# A minibinder on the surface of a NifU N-terminal domain

The surface this binder covers combines a hydrophobic helix face, a neighboring loop with exposed backbone, and a polar edge bearing glutamine and lysine. It belongs to the NIF system FeS cluster assembly NifU N-terminal domain-containing protein from Bacteria candidate phyla.

Target sequence: MYYSKTILKRFLSPKFMGKITKPDGVGNTQNLKCGDVMKIYLKVSKKQGKEVISEIKFETMGCGHAIASTDMICELALGKTLEQAKKIKFSDVALKLGQMPPQKLHCSSLAQYALQQAIFDYEKKHLKPKATPKKN

Starting binder, 93 residues: SEAERRRRHRRDLRRFNERSARFLERGDVEGLLRYIEREARRYRSQPQSQIAIEQFLDDLVFYRALHRLYEEGDAATRRLIVRAFRREAARYQ

Backbone model:
Amino acid sequence: MYYSKTILKRFLSPKFMGKITKPDGVGNTQNLKCGDVMKIYLKVSKKQGKEVISEIKFETMGCGHAIASTDMICELALGKTLEQAKKIKFSDVALKLGQMPPQKLHCSSLAQYALQQAIFDYEKKHLKPKATPKKN
Amino acid sequence: SEAERRRRHRRDLRRFNERSARFLERGDVEGLLRYIEREARRYRSQPQSQIAIEQFLDDLVFYRALHRLYEEGDAATRRLIVRAFRREAARYQ
């Protein structure tokens, strides 16, 4: 199997790799099989009455294709409403990434789940369905 | 223990990425390929490192693709590849 030039270029120059200092939401997943870790940071702003992702970054202890696939998922999520971003799946970037080994599908899912967790983290903090204990 | 295996794996990946960057900084593509093959053989002979074996073999295919880009690329592409190896080594500290 061959890695596409798209995967290689994204690995070489990821646009969204890094941290956000004061994120509005953070998602964190781990692949227990290989020990890979994925973390996604969000900032949320309001645009025309809707909450949208205004900034997104990721960090990973994963392989090169995890970096490339997560970078593209972050690119898709930027500017989306929270509801649109929750629906982003790895299949949405798979065609653009090109061919990859089937064994890599589990690593590529980490970004999808970490994004969903980051959104849920934000919503939990801002919906107040129950008061969470404050840490003084 | 698994904690000891994970620490050794992270150290090995850091060293691999640092050495790969040095080969490429020298323009020694042939040396890099020999180094990759030696590391692949070393990992295959270590039965206690099953997770590291699978990750390294997947990485070997990926690094061969990067090597092809290095050979075909211009100076800017070659610098990006070396920078990426340095970035990856730093991630495993």
């Amino acid at each position: 199997m061959y890695y596409s030039k798209t995967i290689l270029k994204r690995f070489l120059s990821p646009k969204f790799m890094g941290k956000i200092t004061k994120p509005d939401g953070v998602g964190n997943t781990q692949n227990l099989k290989c020990g890979d870790v994925m973390k996604i940071y969000l900032k949320v702003s309001k645009k025309q009455g809707k909450e949208v992702i205004s900034e997104i970054k990721f960090e990973t202890m994963g392989c090169g294709h995890a970096i490339a696939s997560t970078d593209m998922i972050c690119e898709l999520a930027l500017g989306k409403t929270l509801e649109q971003a929750k629906k982003i799946k790895f299949s949405d970037v798979a065609l653009k990434l090109g061919q990859m080994p089937p064994q890599k599908l589990h690593c590529s899912s980490l970004a999808q789940y970490a994004l969903q967790q980051a959104i849920f983290d934000y919503e939990k903090k801002h919906l107040k369905p129950k008061a969470t204990p404050k840490k003084n | 223990s698994e904690a000891e295996r994970r620490r050794r794996h992270r150290r090995d990946l850091r060293r691999f990425n640092e050495r790969s960057a040095r080969f490429l900084e020298r323009g020694d593509v042939e040396g890099l390929l020999r180094y990759i093959e030696r590391e692949a053989r070393r990992y295959r002979s270590q039965p206690q490192s099953q997770i590291a074996i699978e990750q390294f073999l997947d990485d070997l295919v990926f690094y061969r693709a990067l090597h092809r880009l290095y050979e075909e690329g211009d100076a800017a592409t070659r610098r990006l590849i070396v920078r990426a190896f340095r970035r990856e080594a730093a991630r495993y500290q």

Every structure and outcome here is predicted, and none is measured. The binder meets the target mainly through its third and fourth helices. Each mutant is made from, and compared with, the best binder so far, called the template.

## Along helices 3 and 4

Q: Binder Asp59, on helix 3, only grazes target Cys63. Does D59E make this a better binder?

A: No, it is predicted to be about the same, and the template stays. The longer glutamate forms a salt bridge with target Lys104, with no evident net benefit.

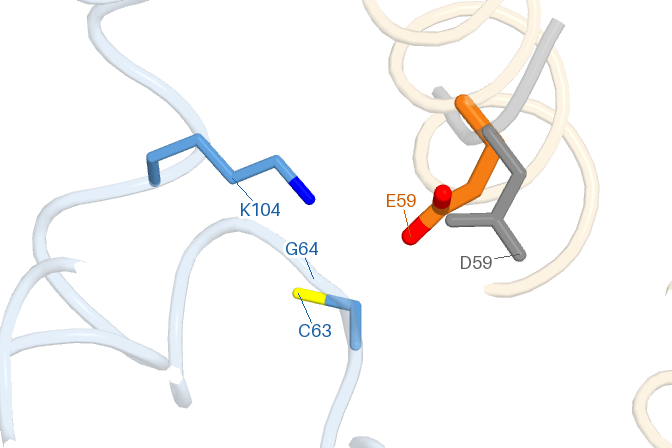
D59E near target Cys63, Gly64 and Lys104, with the old side chain gray, the new one orange and target residues blue. The close-ups each come from a single predicted structure, whose polar contacts are dashed; a bond that most other predictions lack is treated as absent in the text.

Q: Binder Leu69 on helix 3 brushes target Leu8 and Leu12, while Ile81 and Glu88 on helix 4 rest against target Leu12 and Phe11, respectively. Does L69M/I81V/E88S weaken or strengthen binding?

A: It weakens predicted binding, and the mutant cannot be placed reliably on the target. Shortening two contacting side chains may loosen the fit, but no single mutation can be blamed.

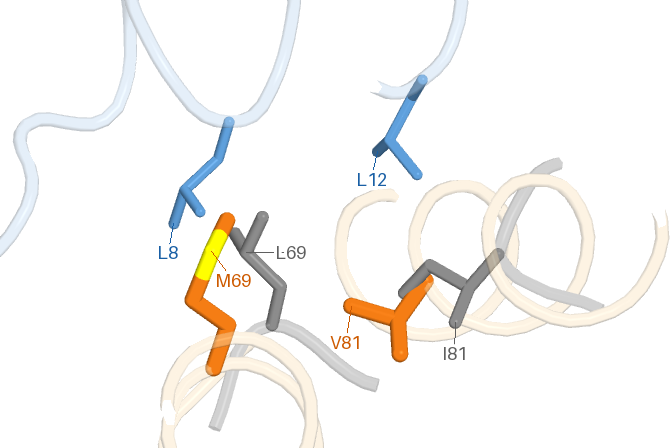
L69M/I81V laid onto the template's pose, beside target Leu8 and Leu12.

Q: D59Y puts an aromatic ring where binder Asp59 skims target Cys63. Is this mutant a stronger binder than the template, or a weaker one?

A: A weaker one, by prediction, with no dependable bound arrangement. Since glutamate is tolerated in this template, tyrosine's bulk or lack of charge may be the trouble.

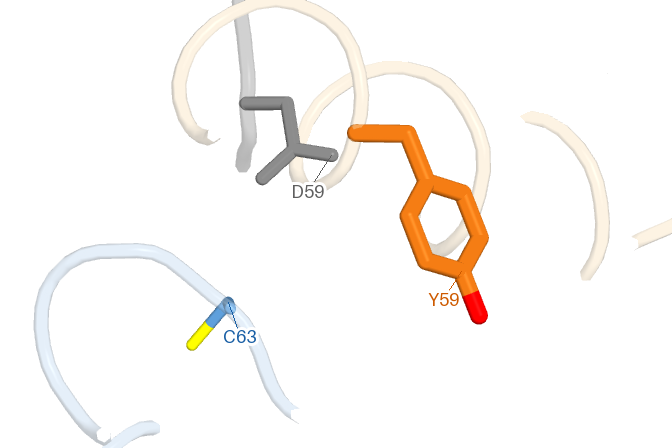
D59Y laid onto the template's pose, next to target Cys63.

## The margins of the interface

Q: Binder Ala52 and His67 on helix 3, and Thr77 on helix 4, have no lasting contact with the target. Does A52Y/H67F/T77E make a better binder?

A: Yes, it is predicted to, and this mutant becomes the template. Tyr52 lightly touches target Lys33 and Cys34, and binder Ile51 now leans on that lysine. Phe67 and Glu77 make no steady target contact. A wider footprint may help, though the three mutations' contributions cannot be separated.

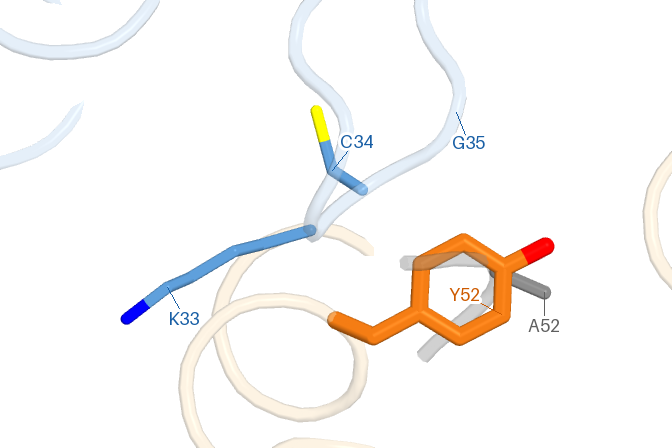
A52Y near target Lys33, Cys34 and Gly35, with the previous binder laid onto the new pose.

Q: Binder Leu32 sits on helix 2, away from the target. Does L32A weaken or strengthen binding?

A: It strengthens computed binding and is carried forward. Ala32 does not reach the target either, and binder Leu66 loses its contact with target Leu12, so the contacts do not explain the gain.

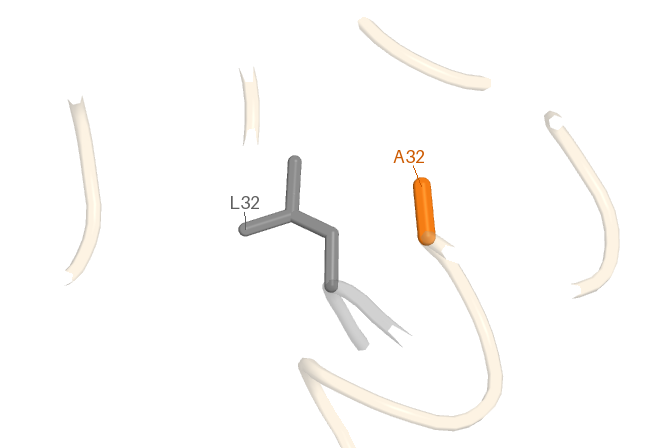
L32A, with no target residue close enough to be drawn.

## Helix 3 at the target's polar edge

Q: In the template, binder Asp58 lies against target Gln103 and hydrogen-bonds to it. Which better describes the D58L mutant: a stronger binder or a weaker one?

A: A stronger binder in the prediction, so D58L joins the template. Leucine nestles against target Pro101, Gln103 and Lys104. Binder Glu54 and Gln55 gain hydrogen bonds to target Gln103 and Lys104, respectively, and binder Phe62 reaches target His65. Leucine probably suits the proline ring and the hydrocarbon stems of glutamine and lysine, leaving their polar tips to its neighbors.

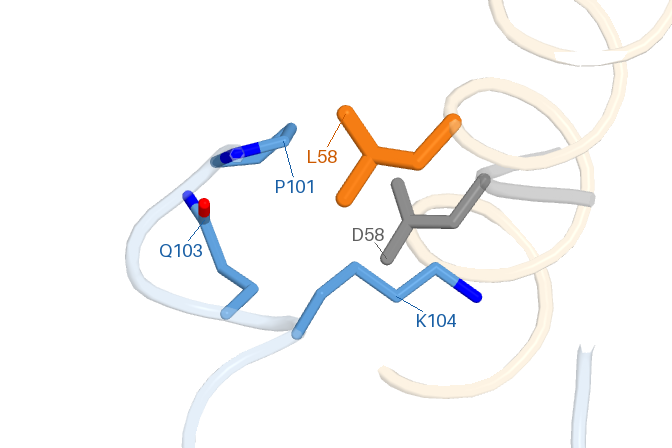
D58L among target Pro101, Gln103 and Lys104.

Q: Binder Asp59 now has its own salt bridge with target Lys104. Does D59E make a better binder in this setting?

A: No, a worse one is predicted. Glu59 keeps the bridge and presses on target Cys63, but binder Glu54 loses its hydrogen bond to target Gln103. With aspartate already reaching the lysine, extra length may only disturb the neighbors, which could be why a previously neutral mutation now has a cost.

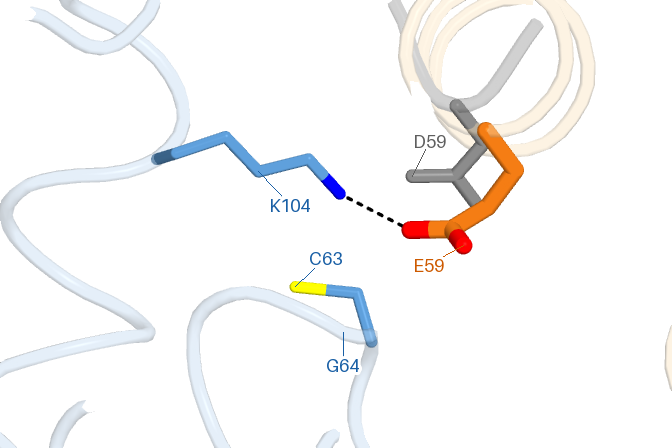
D59E beside target Cys63, Gly64 and Lys104.

Q: Binder Leu58 contacts target Pro101, Gln103 and Lys104, and binder Val61 contacts target Tyr2. On helix 4, Arg91 hydrogen-bonds to the backbone of target Thr60 and Gly62 and touches target Ile67. Does L58E/V61Y/R91L weaken or strengthen binding?

A: It greatly weakens modelled binding. Glu58 keeps leucine's partners and hydrogen-bonds to target Tyr3 and Gln103, while binder Glu54 loses its bond to that glutamine. Tyr61 just grazes target Tyr3, and Leu91 meets target Met17. Losing arginine's backbone bonds is a plausible cause, though it is not isolated here.

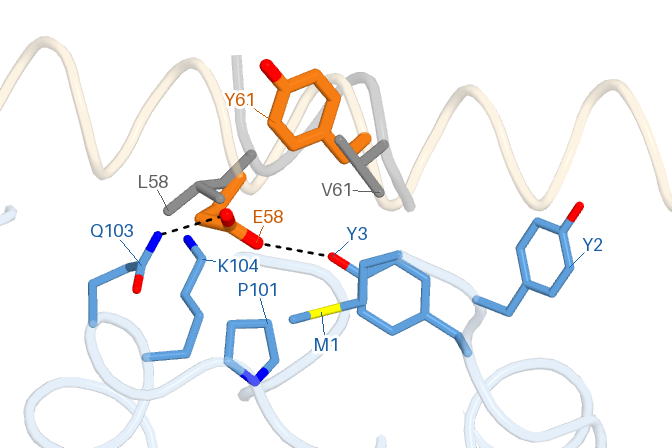
L58E/V61Y with target Tyr2, Tyr3, Pro101, Gln103 and Lys104.

Q: Binder Gln55 hydrogen-bonds to target Lys104. Is the Q55V mutant a stronger binder than the template, or a weaker one?

A: It is expected to be weaker. Valine hardly reaches the lysine, and its side chain cannot hydrogen-bond, which likely accounts for the loss. Its branched shape is also less suited to a helix.

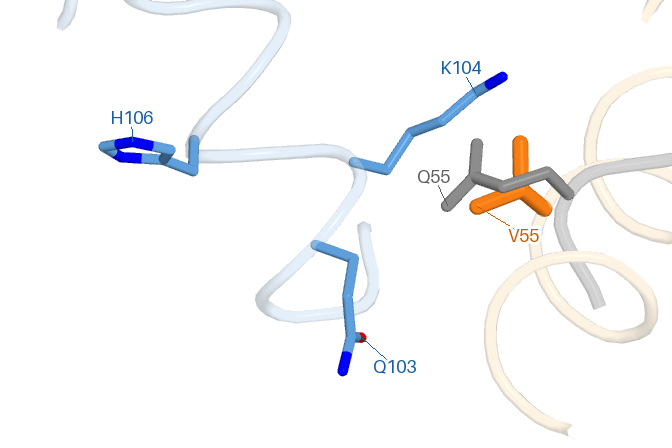
Q55V near target Gln103, Lys104 and His106.

## The target's hydrophobic helix and neighboring loop

Q: Binder Phe62, on helix 3, sits among target Tyr3, Ile7, Leu8, Phe11, Gly64 and His65. A turn along, Leu66 covers target Leu8, Phe11 and Leu12, while Tyr92 in the binder's tail hydrogen-bonds to the backbone of target Gly62. Does F62D/L66F/Y92H make a better binder?

A: No, a far worse one by prediction, with no trustworthy placement on the target. Burying aspartate's charge in a largely nonpolar pocket is probably costly, although the other two mutations may contribute.

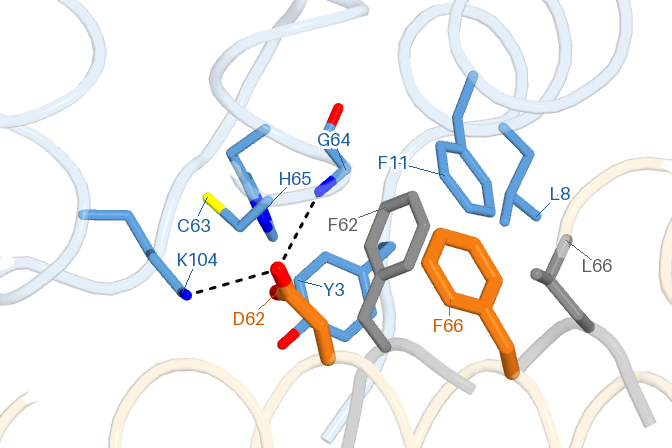
F62D/L66F with target Tyr3, Leu8, Phe11, Gly64 and His65.

Q: Binder Ile81 rests on target Leu12. Does I81R weaken or strengthen binding?

A: It sharply weakens predicted binding, and no convincing complex emerges. A long, charged arginine seems a poor substitute for a compact nonpolar partner to that leucine.

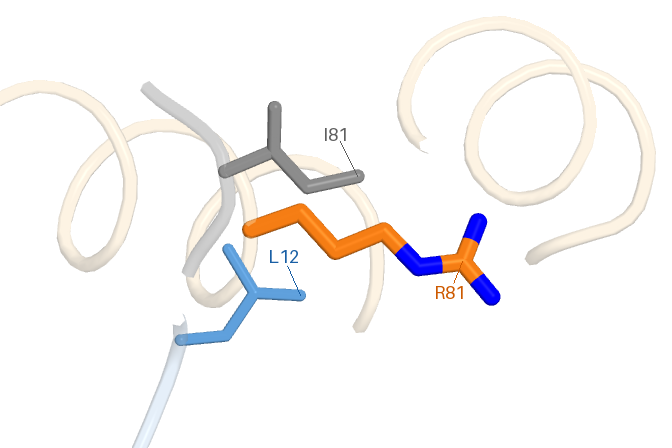
I81R laid onto the template's pose, beside target Leu12.

Q: Binder Glu88 lies against target Phe11. Which better describes the E88F mutant: a stronger binder or a weaker one?

A: A much weaker one, as computed. The ring touches target Phe11, Cys63 and Ile67, and binder Val61 and Arg91 pick up target Tyr3 and Met61, respectively. However, binder Gln55 and Tyr92 lose their hydrogen bonds to the target, and binder Phe62 slips off target Ile7. The added bulk may shift the whole binder, making new contacts at the expense of more useful ones.

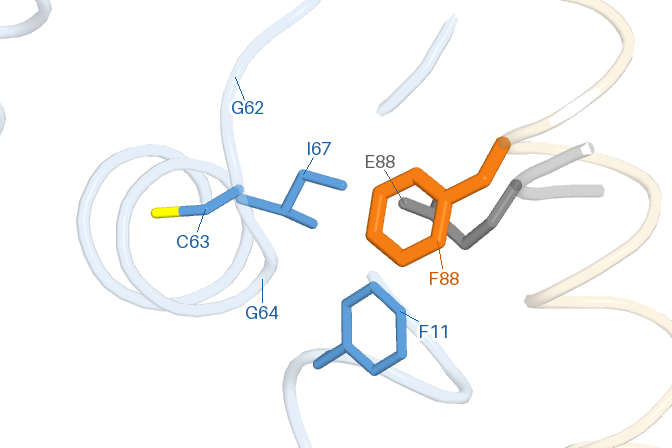
E88F among target Phe11, Gly62, Cys63, Gly64 and Ile67.

Q: Binder Leu66 spans target Leu8, Phe11 and Leu12, Ala84 on helix 4 touches target Leu12, and binder Tyr92 bonds to the backbone of target Gly62. Does L66F/A84S/Y92T make a better binder?

A: No, the prediction is far worse, and the bound position is uncertain. Crowding by phenylalanine, a polar serine beside leucine, or threonine's shorter reach could each matter. Both mutants carrying L66F also replace Tyr92, so those effects remain entangled.

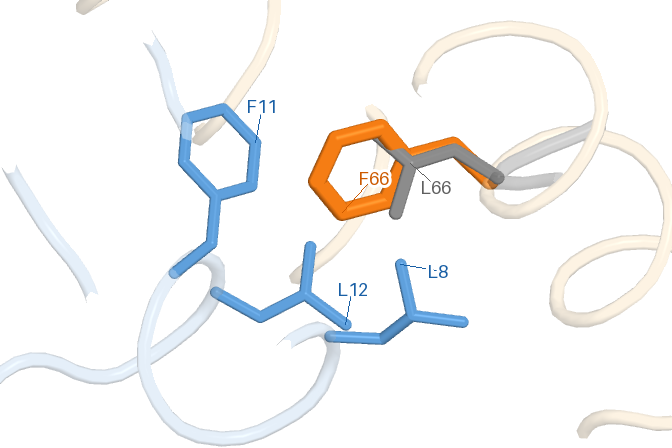
L66F laid onto the template's pose, with target Leu8, Phe11 and Leu12.

Q: Binder Leu58 lies on target Pro101, Gln103 and Lys104, binder Phe62 fills the pocket around target Phe11, and binder Leu69 meets target Leu8. Does L58A/F62W/L69E weaken or strengthen binding?

A: It is predicted to weaken binding greatly. Ala58 no longer reaches target Gln103, Trp62 keeps the same pocket partners, and Glu69 stays on target Leu8 while adding a salt bridge to target Lys5. Binder Glu54 loses its bond to target Gln103, and binder Leu66 leaves target Leu12. A smaller residue at 58, a larger ring at 62 or a charge at 69 might each spoil the fit.

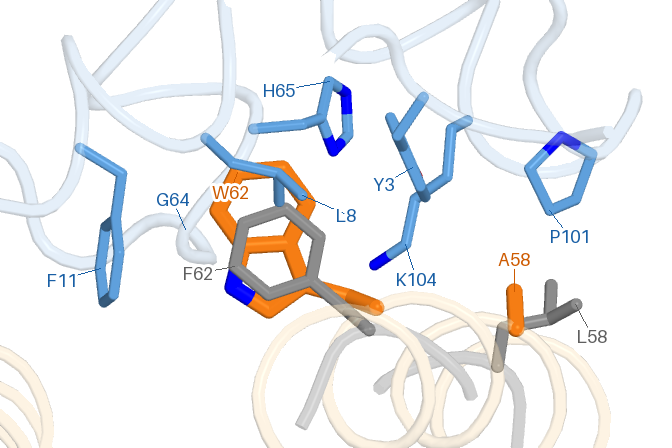
L58A/F62W with target Tyr3, Leu8, Phe11, His65, Pro101 and Lys104.

Q: L69H alone replaces binder Leu69, which lies against target Leu8. Is this mutant a stronger binder than the template, or a weaker one?

A: A weaker one, as modelled. Histidine still touches target Leu8, but binder Glu54 loses its hydrogen bond to target Gln103. The more polar ring is probably a poorer match for leucine.

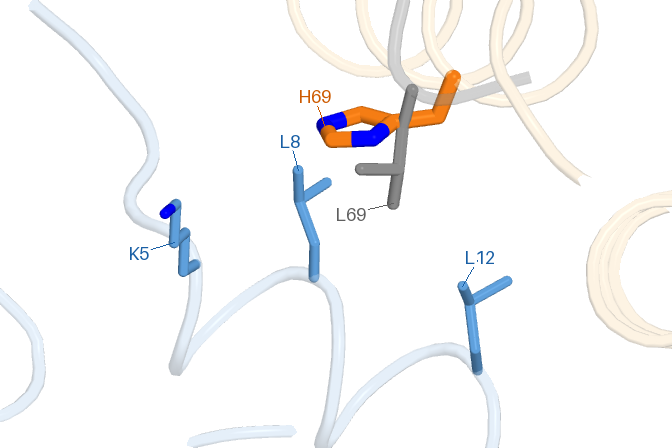
L69H beside target Lys5, Leu8 and Leu12.

Q: Binder Arg91 hydrogen-bonds to the backbone of target Thr60 and Gly62 and leans on target Ile67. Does R91F make a better binder?

A: No, a far worse one is predicted. The ring settles on target Thr60 and Met61 but cannot donate hydrogen bonds. Binder Gln55 also loses its bond to target Lys104, while binder Phe62 and Leu66 part from target His65 and Leu8, respectively. Arginine may anchor the binder to this loop, which also fits the mutant containing R91L.

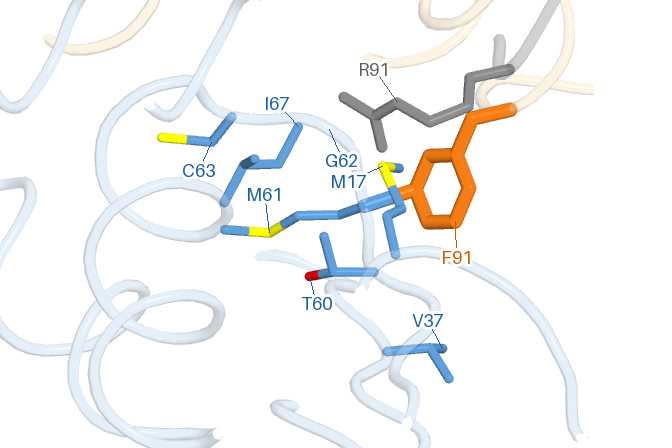
R91F with target Met17, Thr60, Met61, Gly62 and Ile67.

## The whole interface

The best design of the series carries L32A/A52Y/D58L/H67F/T77E. It is predicted to bind far better than the starting binder, and its interface is modelled with confidence.

Final sequence: SEAERRRRHRRDLRRFNERSARFLERGDVEGALRYIEREARRYRSQPQSQIYIEQFLLDLVFYRALFRLYEEGDAAERRLIVRAFRREAARYQ

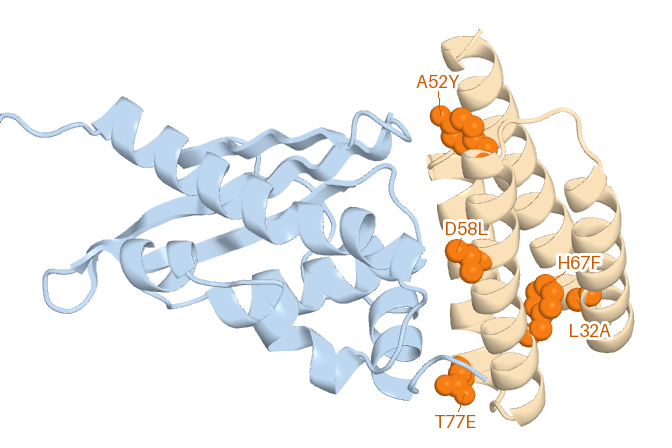
The final complex, with the target pale blue, the binder pale orange and side chains that differ from the start as orange spheres.

The predictions favor a nonpolar center over target Leu8, Phe11 and Leu12, supplied by binder Phe62, Ala65, Leu66, Leu69, Ile81 and Ala84. Single mutations support keeping Leu69 and Ile81. The evidence for Phe62, Leu66 and Ala84 comes from combined mutations, and Ala65 is untested.

On one flank, they favor hydrogen bonds to the backbone of target Thr60 and Gly62, made by binder Arg91 with help from Tyr92. On the other, they favor leucine at binder position 58, surrounded by polar partners: binder Glu54 for target Gln103, and binder Gln55 and the short, acidic Asp59 for target Lys104.

In the binder, the predictions disfavor charged or polar replacements in the nonpolar center, aromatic rings at 59 or 88, and nonpolar side chains at 55 or 91. An added contact or salt bridge is not expected to help when it costs the hydrogen bonds on these flanks.